# Designing a minibinder for phosphoglycerate mutase

The target is phosphoglycerate mutase from Bacillales, possibly a single domain of it.

Target sequence: MDEIDILNKEAIKTDLALIKSCLRLINQTVTLSKRRGETFNASENEEIHMLISKIDRDLHKIKVNIQYETKHTN

Starting binder sequence: SSELIDEILEILLRAMPESPEDINRIIDIVEDPGSSRIKKISRLFRIILRDESTIPAGVLALRFLLTGDAAGAARVRRILRRAAAR

Backbone model:
């Protein structure tokens, strides 16, 4: 359990690092919008929506991995 | 589907220990009555880009700030306060 837990946590850290890359891109858009007057234009909203969707897919993959490991260790 | 993602982030909060101080800092940003939404988002990014352990709490807060759904806000706030209290 502890060894499997450790391996799952490393996979989660890797997936969180990928999510961090998406967060960096969103932050670039936020920084530009803030300089321009603190509203998102249509292009910025679209990009943010796309990046949030990618984060959601990565989060869903993490949940499937966690549930799969729990099932096999019960 | 928004409820599903919040559930996933709650699971990650349990799996990836976070300092209560960092979670409380995120809550303070979200609930600050004197800051605009984009200022809150900007401050939030300064926390979550520096410490990967804060990403689950930070994404919960970010999704709330981007959507503004009242039912979702209550759920996110409850999740964050429960995590900070442990």
């Amino acid at each position: 359990m502890d060894e499997i837990d450790i391996l799952n946590k490393e996979a989660i850290k890797t997936d969180l690092a990928l999510i961090k890359s998406c967060l960096r891109l969103i932050n670039q858009t936020v920084t530009l919008s803030k300089r321009r007057g603190e509203t998102f234009n249509a292009s910025e909203n679209e990009e943010i929506h796309m990046l949030i969707s990618k984060i959601d897919r990565d989060l869903h993959k993490i949940k499937v991995n966690i549930q799969y490991e729990t099932k096999h260790t019960n | 589907s928004s409820e599903l993602i919040d559930e996933i982030l709650e699971i990650l909060l349990r799996a990836m220990p976070e300092s209560p101080e960092d979670i409380n800092r995120i809550i303070d940003i979200v609930e600050d009555p004197g800051s605009s939404r984009i200022k809150k988002i900007s401050r939030l990014f300064r926390i979550i880009l520096r410490d990967e352990s804060t990403i689950p709490a930070g994404v919960l807060a970010l999704r709330f700030l981007l959507t503004g759904d009242a039912a979702g806000a209550a759920r996110v706030r409850r999740i964050l306060r429960r995590a900070a209290a442990r």

All structures here are model-generated, and the effects on binding are predicted from them rather than measured.

## The binder's third and fourth helices

What happens with lysine in place of Arg63, in the binder's fourth helix?

Prediction: The design ranks lower than the start, which remains the running best. Arg63 forms a salt bridge with the target's Asp56, whereas the lysine variant cannot be placed reliably on the target. Lysine keeps the positive charge, so arginine's longer reach or its broad, hydrogen-bonding guanidinium group may also matter.

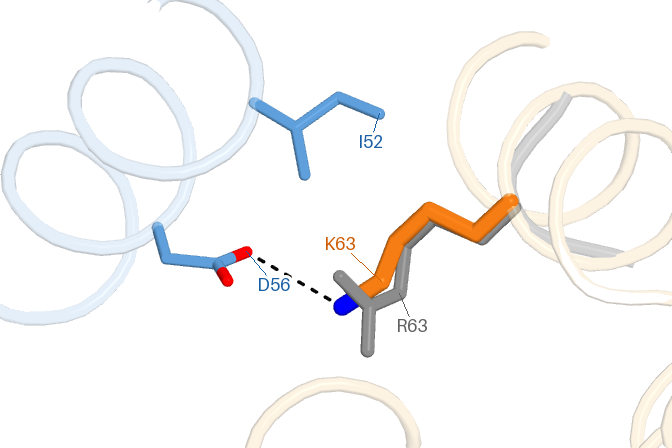
Lysine (orange) in place of the binder's Arg63 (gray), with the target's Ile52 and Asp56 in blue. Only one of the repeated predictions is pictured each time, with dashes for its possible hydrogen bonds; only those that persist from model to model count as bonds in the text.

How does tyrosine fare in place of Phe45, in the binder's third helix?

Prediction: Predicted binding is much weaker. Phe45 rests against the target's Leu23, Ile26 and Asn27, and with tyrosine no convincing complex emerges. The added hydroxyl may be too bulky or too polar for this largely hydrophobic patch.

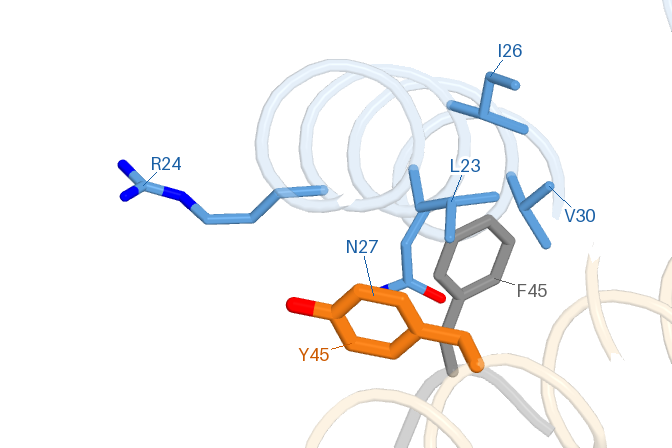
Tyrosine in place of Phe45, with the target's Leu23, Ile26, Asn27 and Val30.

What if the binder carries phenylalanine in place of Leu12, methionine in place of both Leu49 and Ile55, and serine in place of Arg63?

Prediction: This design ranks far lower. In the running best, Leu12 touches the target's Ile62, Leu49 and Ile55 gather around its Lys20 and Leu23, and Arg63 pairs with its Asp56. The variant has no dependable modelled position. Serine cannot keep the salt bridge, but the loss cannot be assigned to any one substitution.

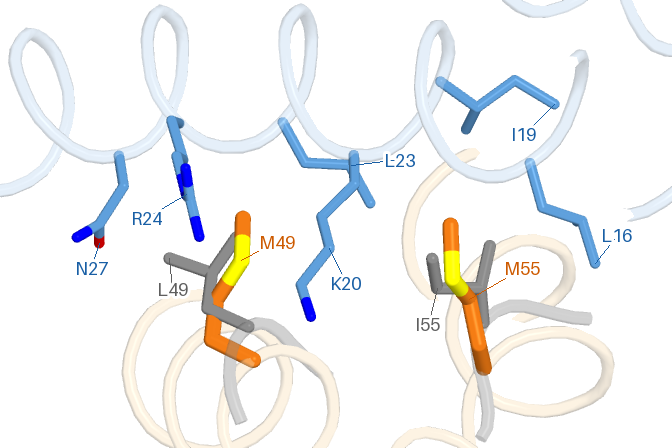
Methionine in place of Leu49 and Ile55, with the target's Leu16, Lys20, Leu23, Arg24 and Asn27.

What is the effect of leucine in place of the binder's Phe45?

Prediction: The substitution is expected to help, and this design becomes the running best. Leucine keeps the contacts with the target's Leu23, Ile26 and Asn27 and adds Val30, although the binder's Ile48 loses touch with Leu23. A smaller, branched side chain probably fits this helical surface better than a flat ring.

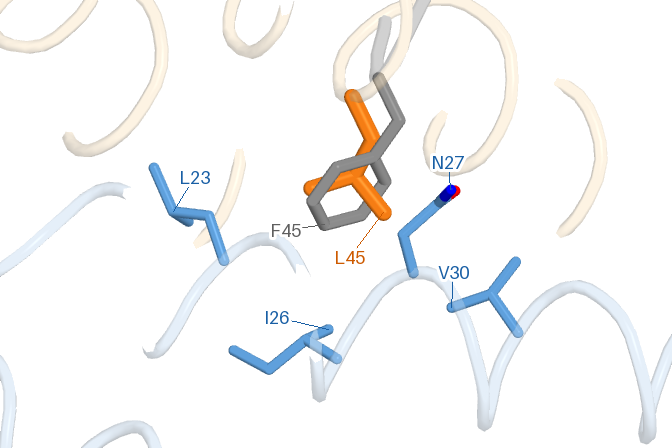
Leucine in place of Phe45, with the target's Leu23, Ile26, Asn27 and Val30.

How does the design rank with alanine in place of Ile38, in the binder's third helix?

Prediction: It ranks far below the running best. Ile38 spans the target's Lys34, Glu38, Thr39 and Phe40, while alanine reaches only Phe40. The binder's Ile41 also parts from the target's Val30, and its Leu4 from the target's His60. New contacts elsewhere, including a hydrogen bond from binder Arg37 to target Asn45, apparently cannot replace the lost packing.

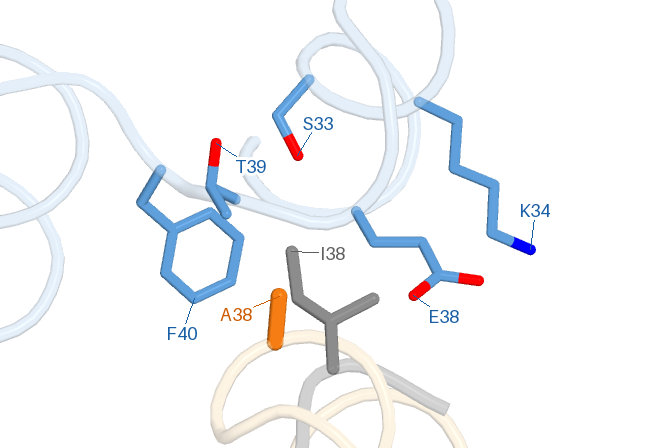
Alanine in place of Ile38, with the target's Lys34, Glu38, Thr39 and Phe40.

## Around the target's Leu59 and Lys34

What follows from tryptophan in place of Ile5, in the binder's first helix?

Prediction: This is expected to be a much weaker binder. Ile5 lies against the target's Asp56, Leu59 and His60. With tryptophan the arrangement of the complex is uncertain, perhaps because the large indole ring has no room between the helices.

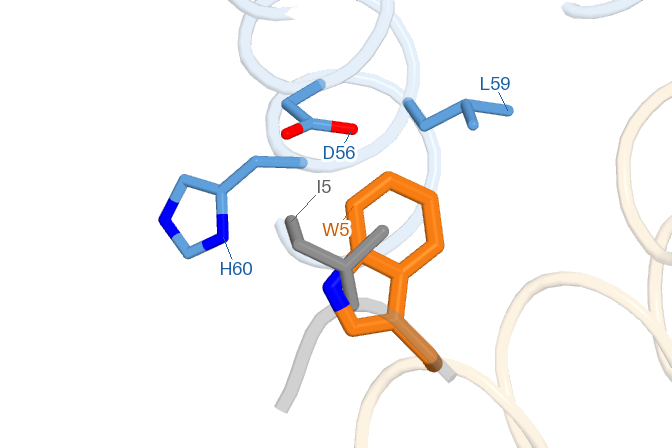
Tryptophan in place of Ile5, with the target's Asp56, Leu59 and His60.

And valine in place of Ser42, in the binder's third helix?

Prediction: It is expected to reduce affinity sharply. Serine only grazes the target's Val30 and Lys34, while valine makes fuller contact with Lys34. The contacts do not explain the drop.

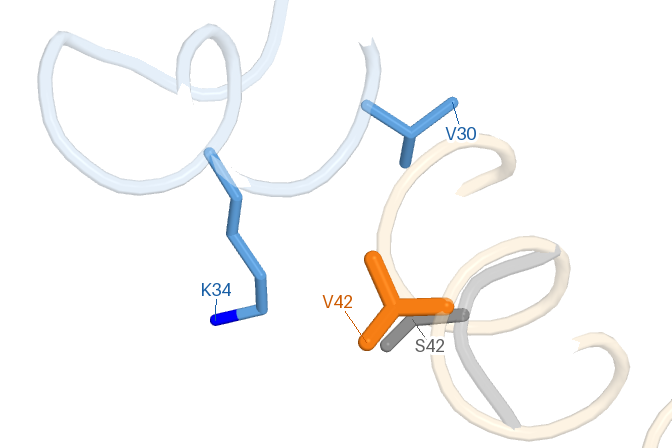
Valine in place of Ser42, with the target's Val30 and Lys34.

What does isoleucine do in place of Leu9, in the binder's first helix?

Prediction: Predicted binding is stronger, so Ile9 joins Leu45 in the running best. Both isomers touch the target's Leu59, and elsewhere the binder's Ile38 trades the target's Thr39 for Ser33. Branching nearer the backbone may subtly improve the fit, though the contacts give no clear reason.

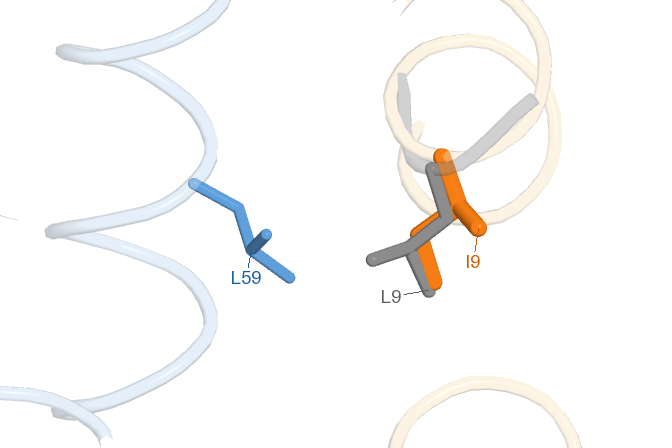
Isoleucine in place of Leu9, with the target's Leu59.

How does the binder fare with tryptophan in place of Ile9, lysine in place of both Ile11 and Ile41, and tyrosine in place of Leu62?

Prediction: Together these are expected to hurt badly. In the running best, Ile9 meets the target's Leu59, Ile11 its Lys63 and Ile66, and Ile41 its Val30 and Phe40, while Leu62 brushes its Leu23 and Ile52. No reliable complex emerges for the variant. Adding bulk and charge at mostly hydrophobic contacts is a plausible cause, with no single substitution isolated.

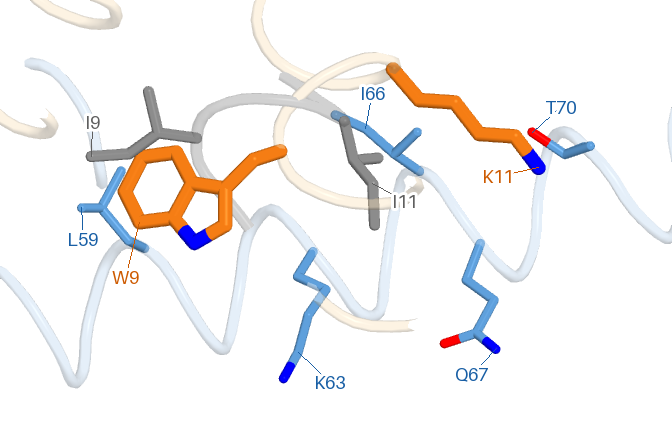
Lysine in place of Ile11 and tryptophan in place of Ile9, with the target's Leu59, Lys63 and Ile66.

## Around the target's Ile62 and Ile66

What happens with histidine in place of Ala15, in the binder's first helix?

Prediction: Predicted binding is essentially unchanged, and the running best keeps alanine. Either residue touches the target's Ile66, so the larger side chain finds no new partner. Elsewhere, the salt bridge between binder Glu52 and target Lys20 is lost.

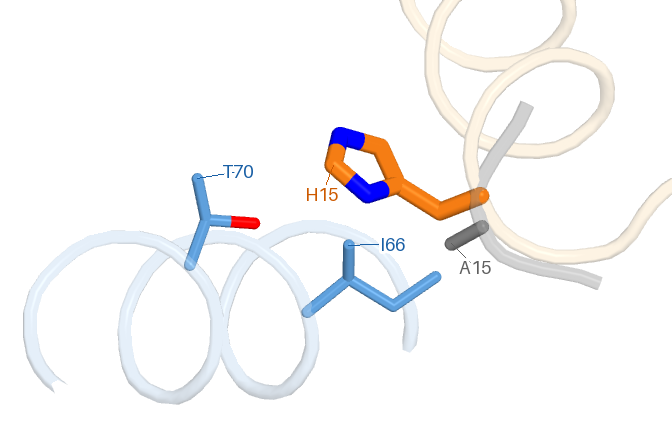
Histidine in place of Ala15, with the target's Ile66 and Thr70.

What about phenylalanine in place of Leu12, on its own, in the same binder helix?

Prediction: The design ranks far lower. Leucine contacts the target's Ile62, and the ring extends to Leu16, Leu59 and Ile66 as well. However, the binder's Leu49 loses its backbone hydrogen bond to the target's Lys20, and its Ile38 shifts from the target's Ser33 to Thr39. The ring may gain local contact by unsettling the rest of the interface.

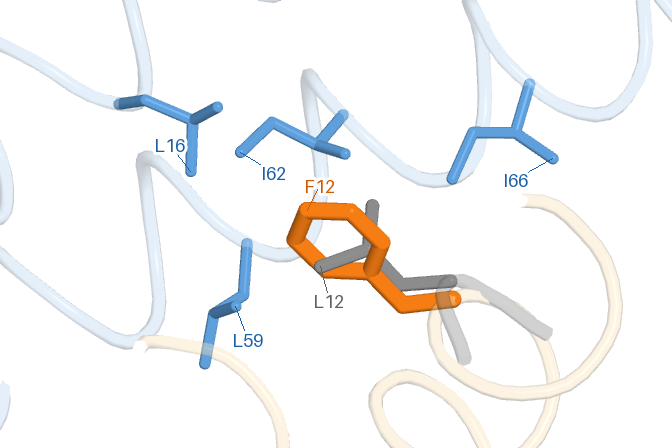
Phenylalanine in place of Leu12, with the target's Leu16, Leu59, Ile62 and Ile66.

Suppose the binder has glycine in place of Ile8, glutamate in place of Ile11, alanine in place of Ile38 and leucine in place of Phe64. How does it compare?

Prediction: A much weaker binder is expected. Ile8 normally covers the target's Leu59, His60 and Lys63, Ile11 its Lys63 and Ile66, and Ile38 the area around its Phe40; Phe64 has no consistent target partner. The variant cannot be positioned with confidence. Ala38 already ranks far lower alone, and glycine, which removes packing and tends to destabilize helices, may add to the cost.

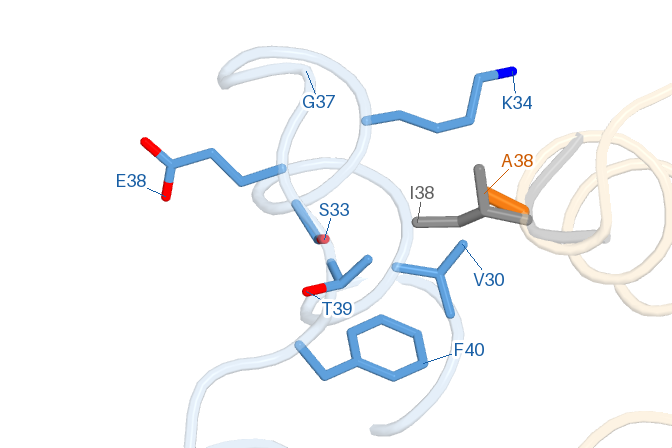
Alanine in place of Ile38, with the target's Ser33, Lys34, Glu38 and Phe40.

## The target helix from Lys20 to Lys34

What results from glutamate in place of the binder's Ile11, glutamine in place of Lys39, lysine in place of Leu45 and phenylalanine in place of Glu52?

Prediction: Predicted binding is far weaker. In the running best, Ile11 lies on the target's Lys63 and Ile66, Leu45 on the patch around its Ile26, and Glu52 forms a salt bridge with its Lys20; Lys39 hardly reaches the target. The variant yields no trustworthy complex. Charges at packing positions and removal of the salt bridge could each contribute.

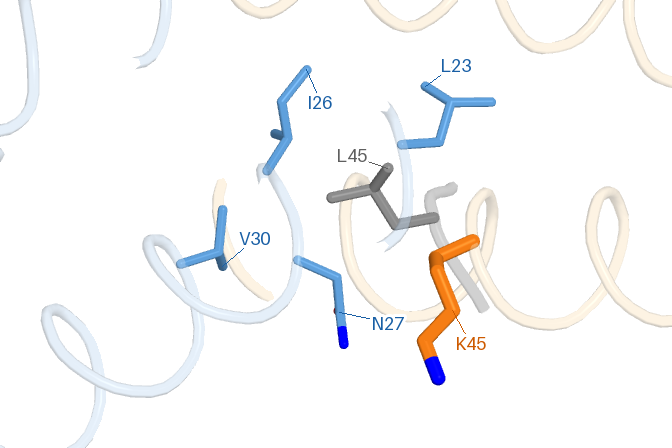
Lysine in place of Leu45, with the target's Leu23, Ile26, Asn27 and Val30.

What if lysine in place of the binder's Leu45 is the only substitution?

Prediction: This alone is expected to reduce affinity greatly. Leucine nestles among the target's Leu23, Ile26, Asn27 and Val30, whereas the lysine variant finds no well-defined placement. Burying a charge there is probably costly. That could suffice to explain the previous design, without showing that its other substitutions are harmless.

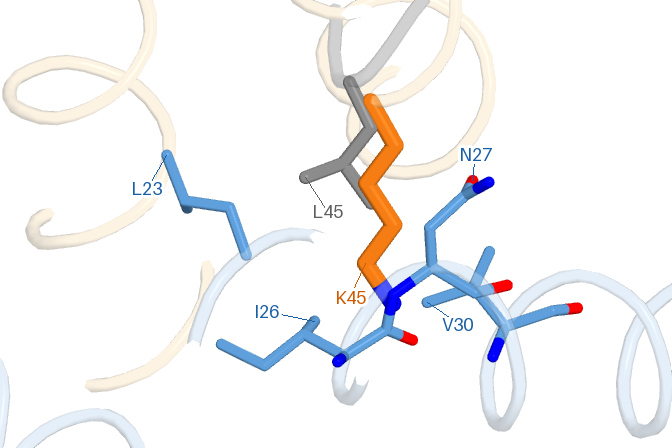
Lysine in place of Leu45, laid onto the earlier design's pose, with the target's Leu23, Ile26, Asn27 and Val30.

How does the binder rank with lysine in place of Ile5, tryptophan in place of both Ile8 and Lys39, and phenylalanine in place of Leu45?

Prediction: It ranks much lower. Lys5 gains a salt bridge with the target's Asp56 and Trp39 leans on its Lys34, but Trp8 loses the target's Leu59 and Phe45 loses its Val30. Other packing shifts both ways, and the backbone hydrogen bond from binder Leu49 to target Lys20 disappears. Restoring Phe45 likely contributes, given the earlier comparison with leucine.

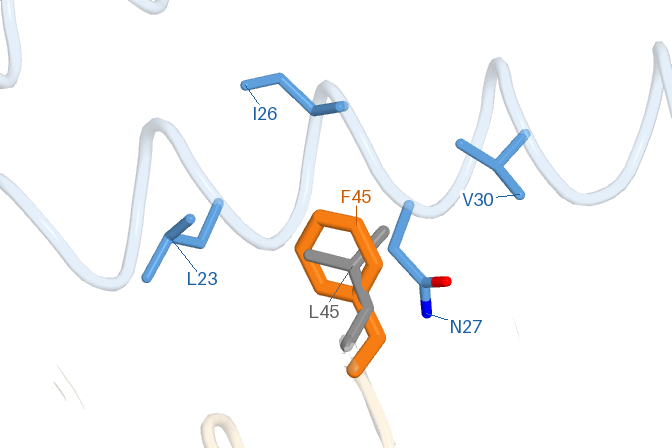
Phenylalanine in place of Leu45, with the target's Leu23, Ile26, Asn27 and Val30.

## Around the target's Asp56

What does alanine do in place of Arg63, in the binder's fourth helix?

Prediction: It is expected to hurt severely. Arginine lies along the target's Ile52 and pairs with Asp56. A methyl group cannot supply that reach or charge, and the modelled complex becomes uncertain. Together with the lysine result, this suggests that the position depends on arginine's particular shape and chemistry.

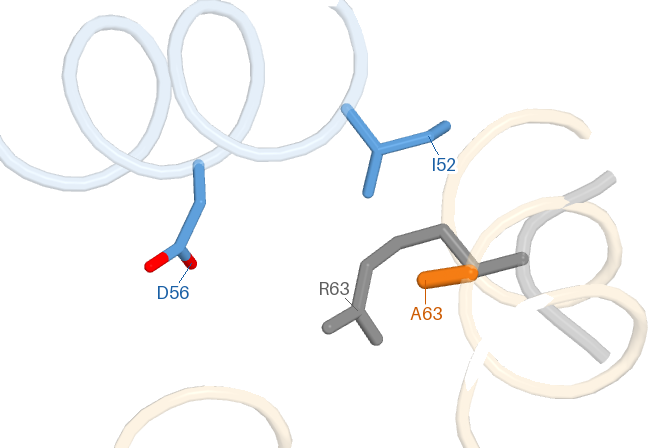
Alanine in place of Arg63, with the target's Ile52 and Asp56.

What happens with glutamate in place of the binder's Leu4, histidine in place of Ala15, aspartate in place of Lys39 and tyrosine in place of Val59?

Prediction: The combination is expected to enhance affinity and becomes the running best. In the fourth helix, Val59 touches the target's Leu23, whereas Tyr59 meets its Ile55 and Leu59 and hydrogen-bonds to its Asp56. Asp39 forms a salt bridge with the target's Lys34, where Lys39 offers a like charge and little contact. His15 keeps the target's Ile66 and adds a hydrogen bond to its Glu69, while Glu4 touches its His60 as leucine does. Binder Ile38 trades the target's Ser33 for Val30, and Ile41 loses the target's Phe40. The new polar pairings may explain the gain, but no single substitution can be credited, and His15 alone makes little difference.

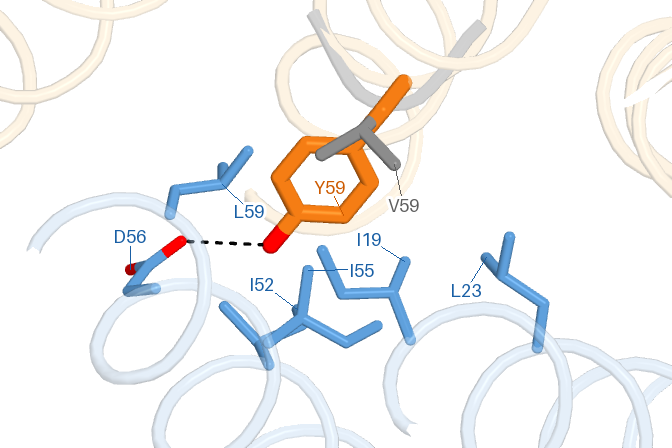
Tyrosine in place of Val59, with the target's Leu23, Ile55, Asp56 and Leu59.

## The whole interface

This last design is the best overall and ranks far higher than the start, with a confidently modelled interface. It carries forward Glu4, Ile9, His15, Asp39, Leu45 and Tyr59.

Final binder sequence: SSEEIDEIIEILLRHMPESPEDINRIIDIVEDPGSSRIDKISRLLRIILRDESTIPAGYLALRFLLTGDAAGAARVRRILRRAAAR

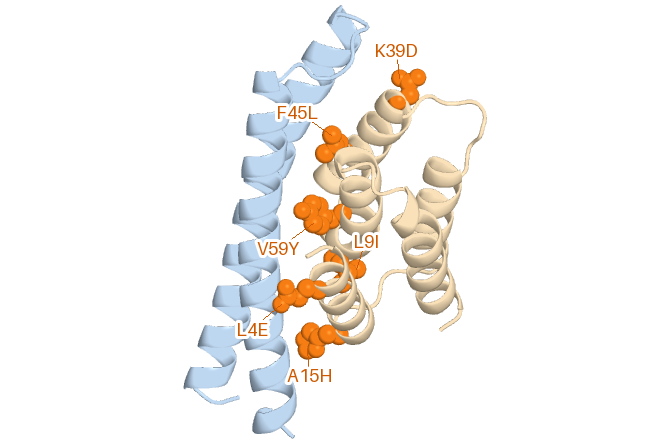
The final complex, with the target pale blue, the binder pale orange and side chains that differ from the start as orange spheres.

The predictions favor a core of medium-sized aliphatic side chains. The binder's Ile5, Ile8, Ile9, Ile11 and Leu12 follow the target helix from Asp56 to Ile66. Its Leu45 and Leu49 cover the target's Leu23 patch, while its Ile38 and Leu66 reach the target's Phe40.

Around that core they favor complementary polar groups, most clearly the binder's Arg63 opposite the target's Asp56. Binder Tyr59, Asp39 and His15, facing the target's Asp56, Lys34 and Glu69 respectively, are favored as a set with Glu4.

They disfavor tryptophan at binder position 5, phenylalanine at 12, alanine at 38, valine at 42, an aromatic ring or lysine at 45, and lysine or alanine at 63. Extra contact alone is a poor guide: predicted binding is strongest when a side chain suits its own patch and leaves the main interactions elsewhere intact.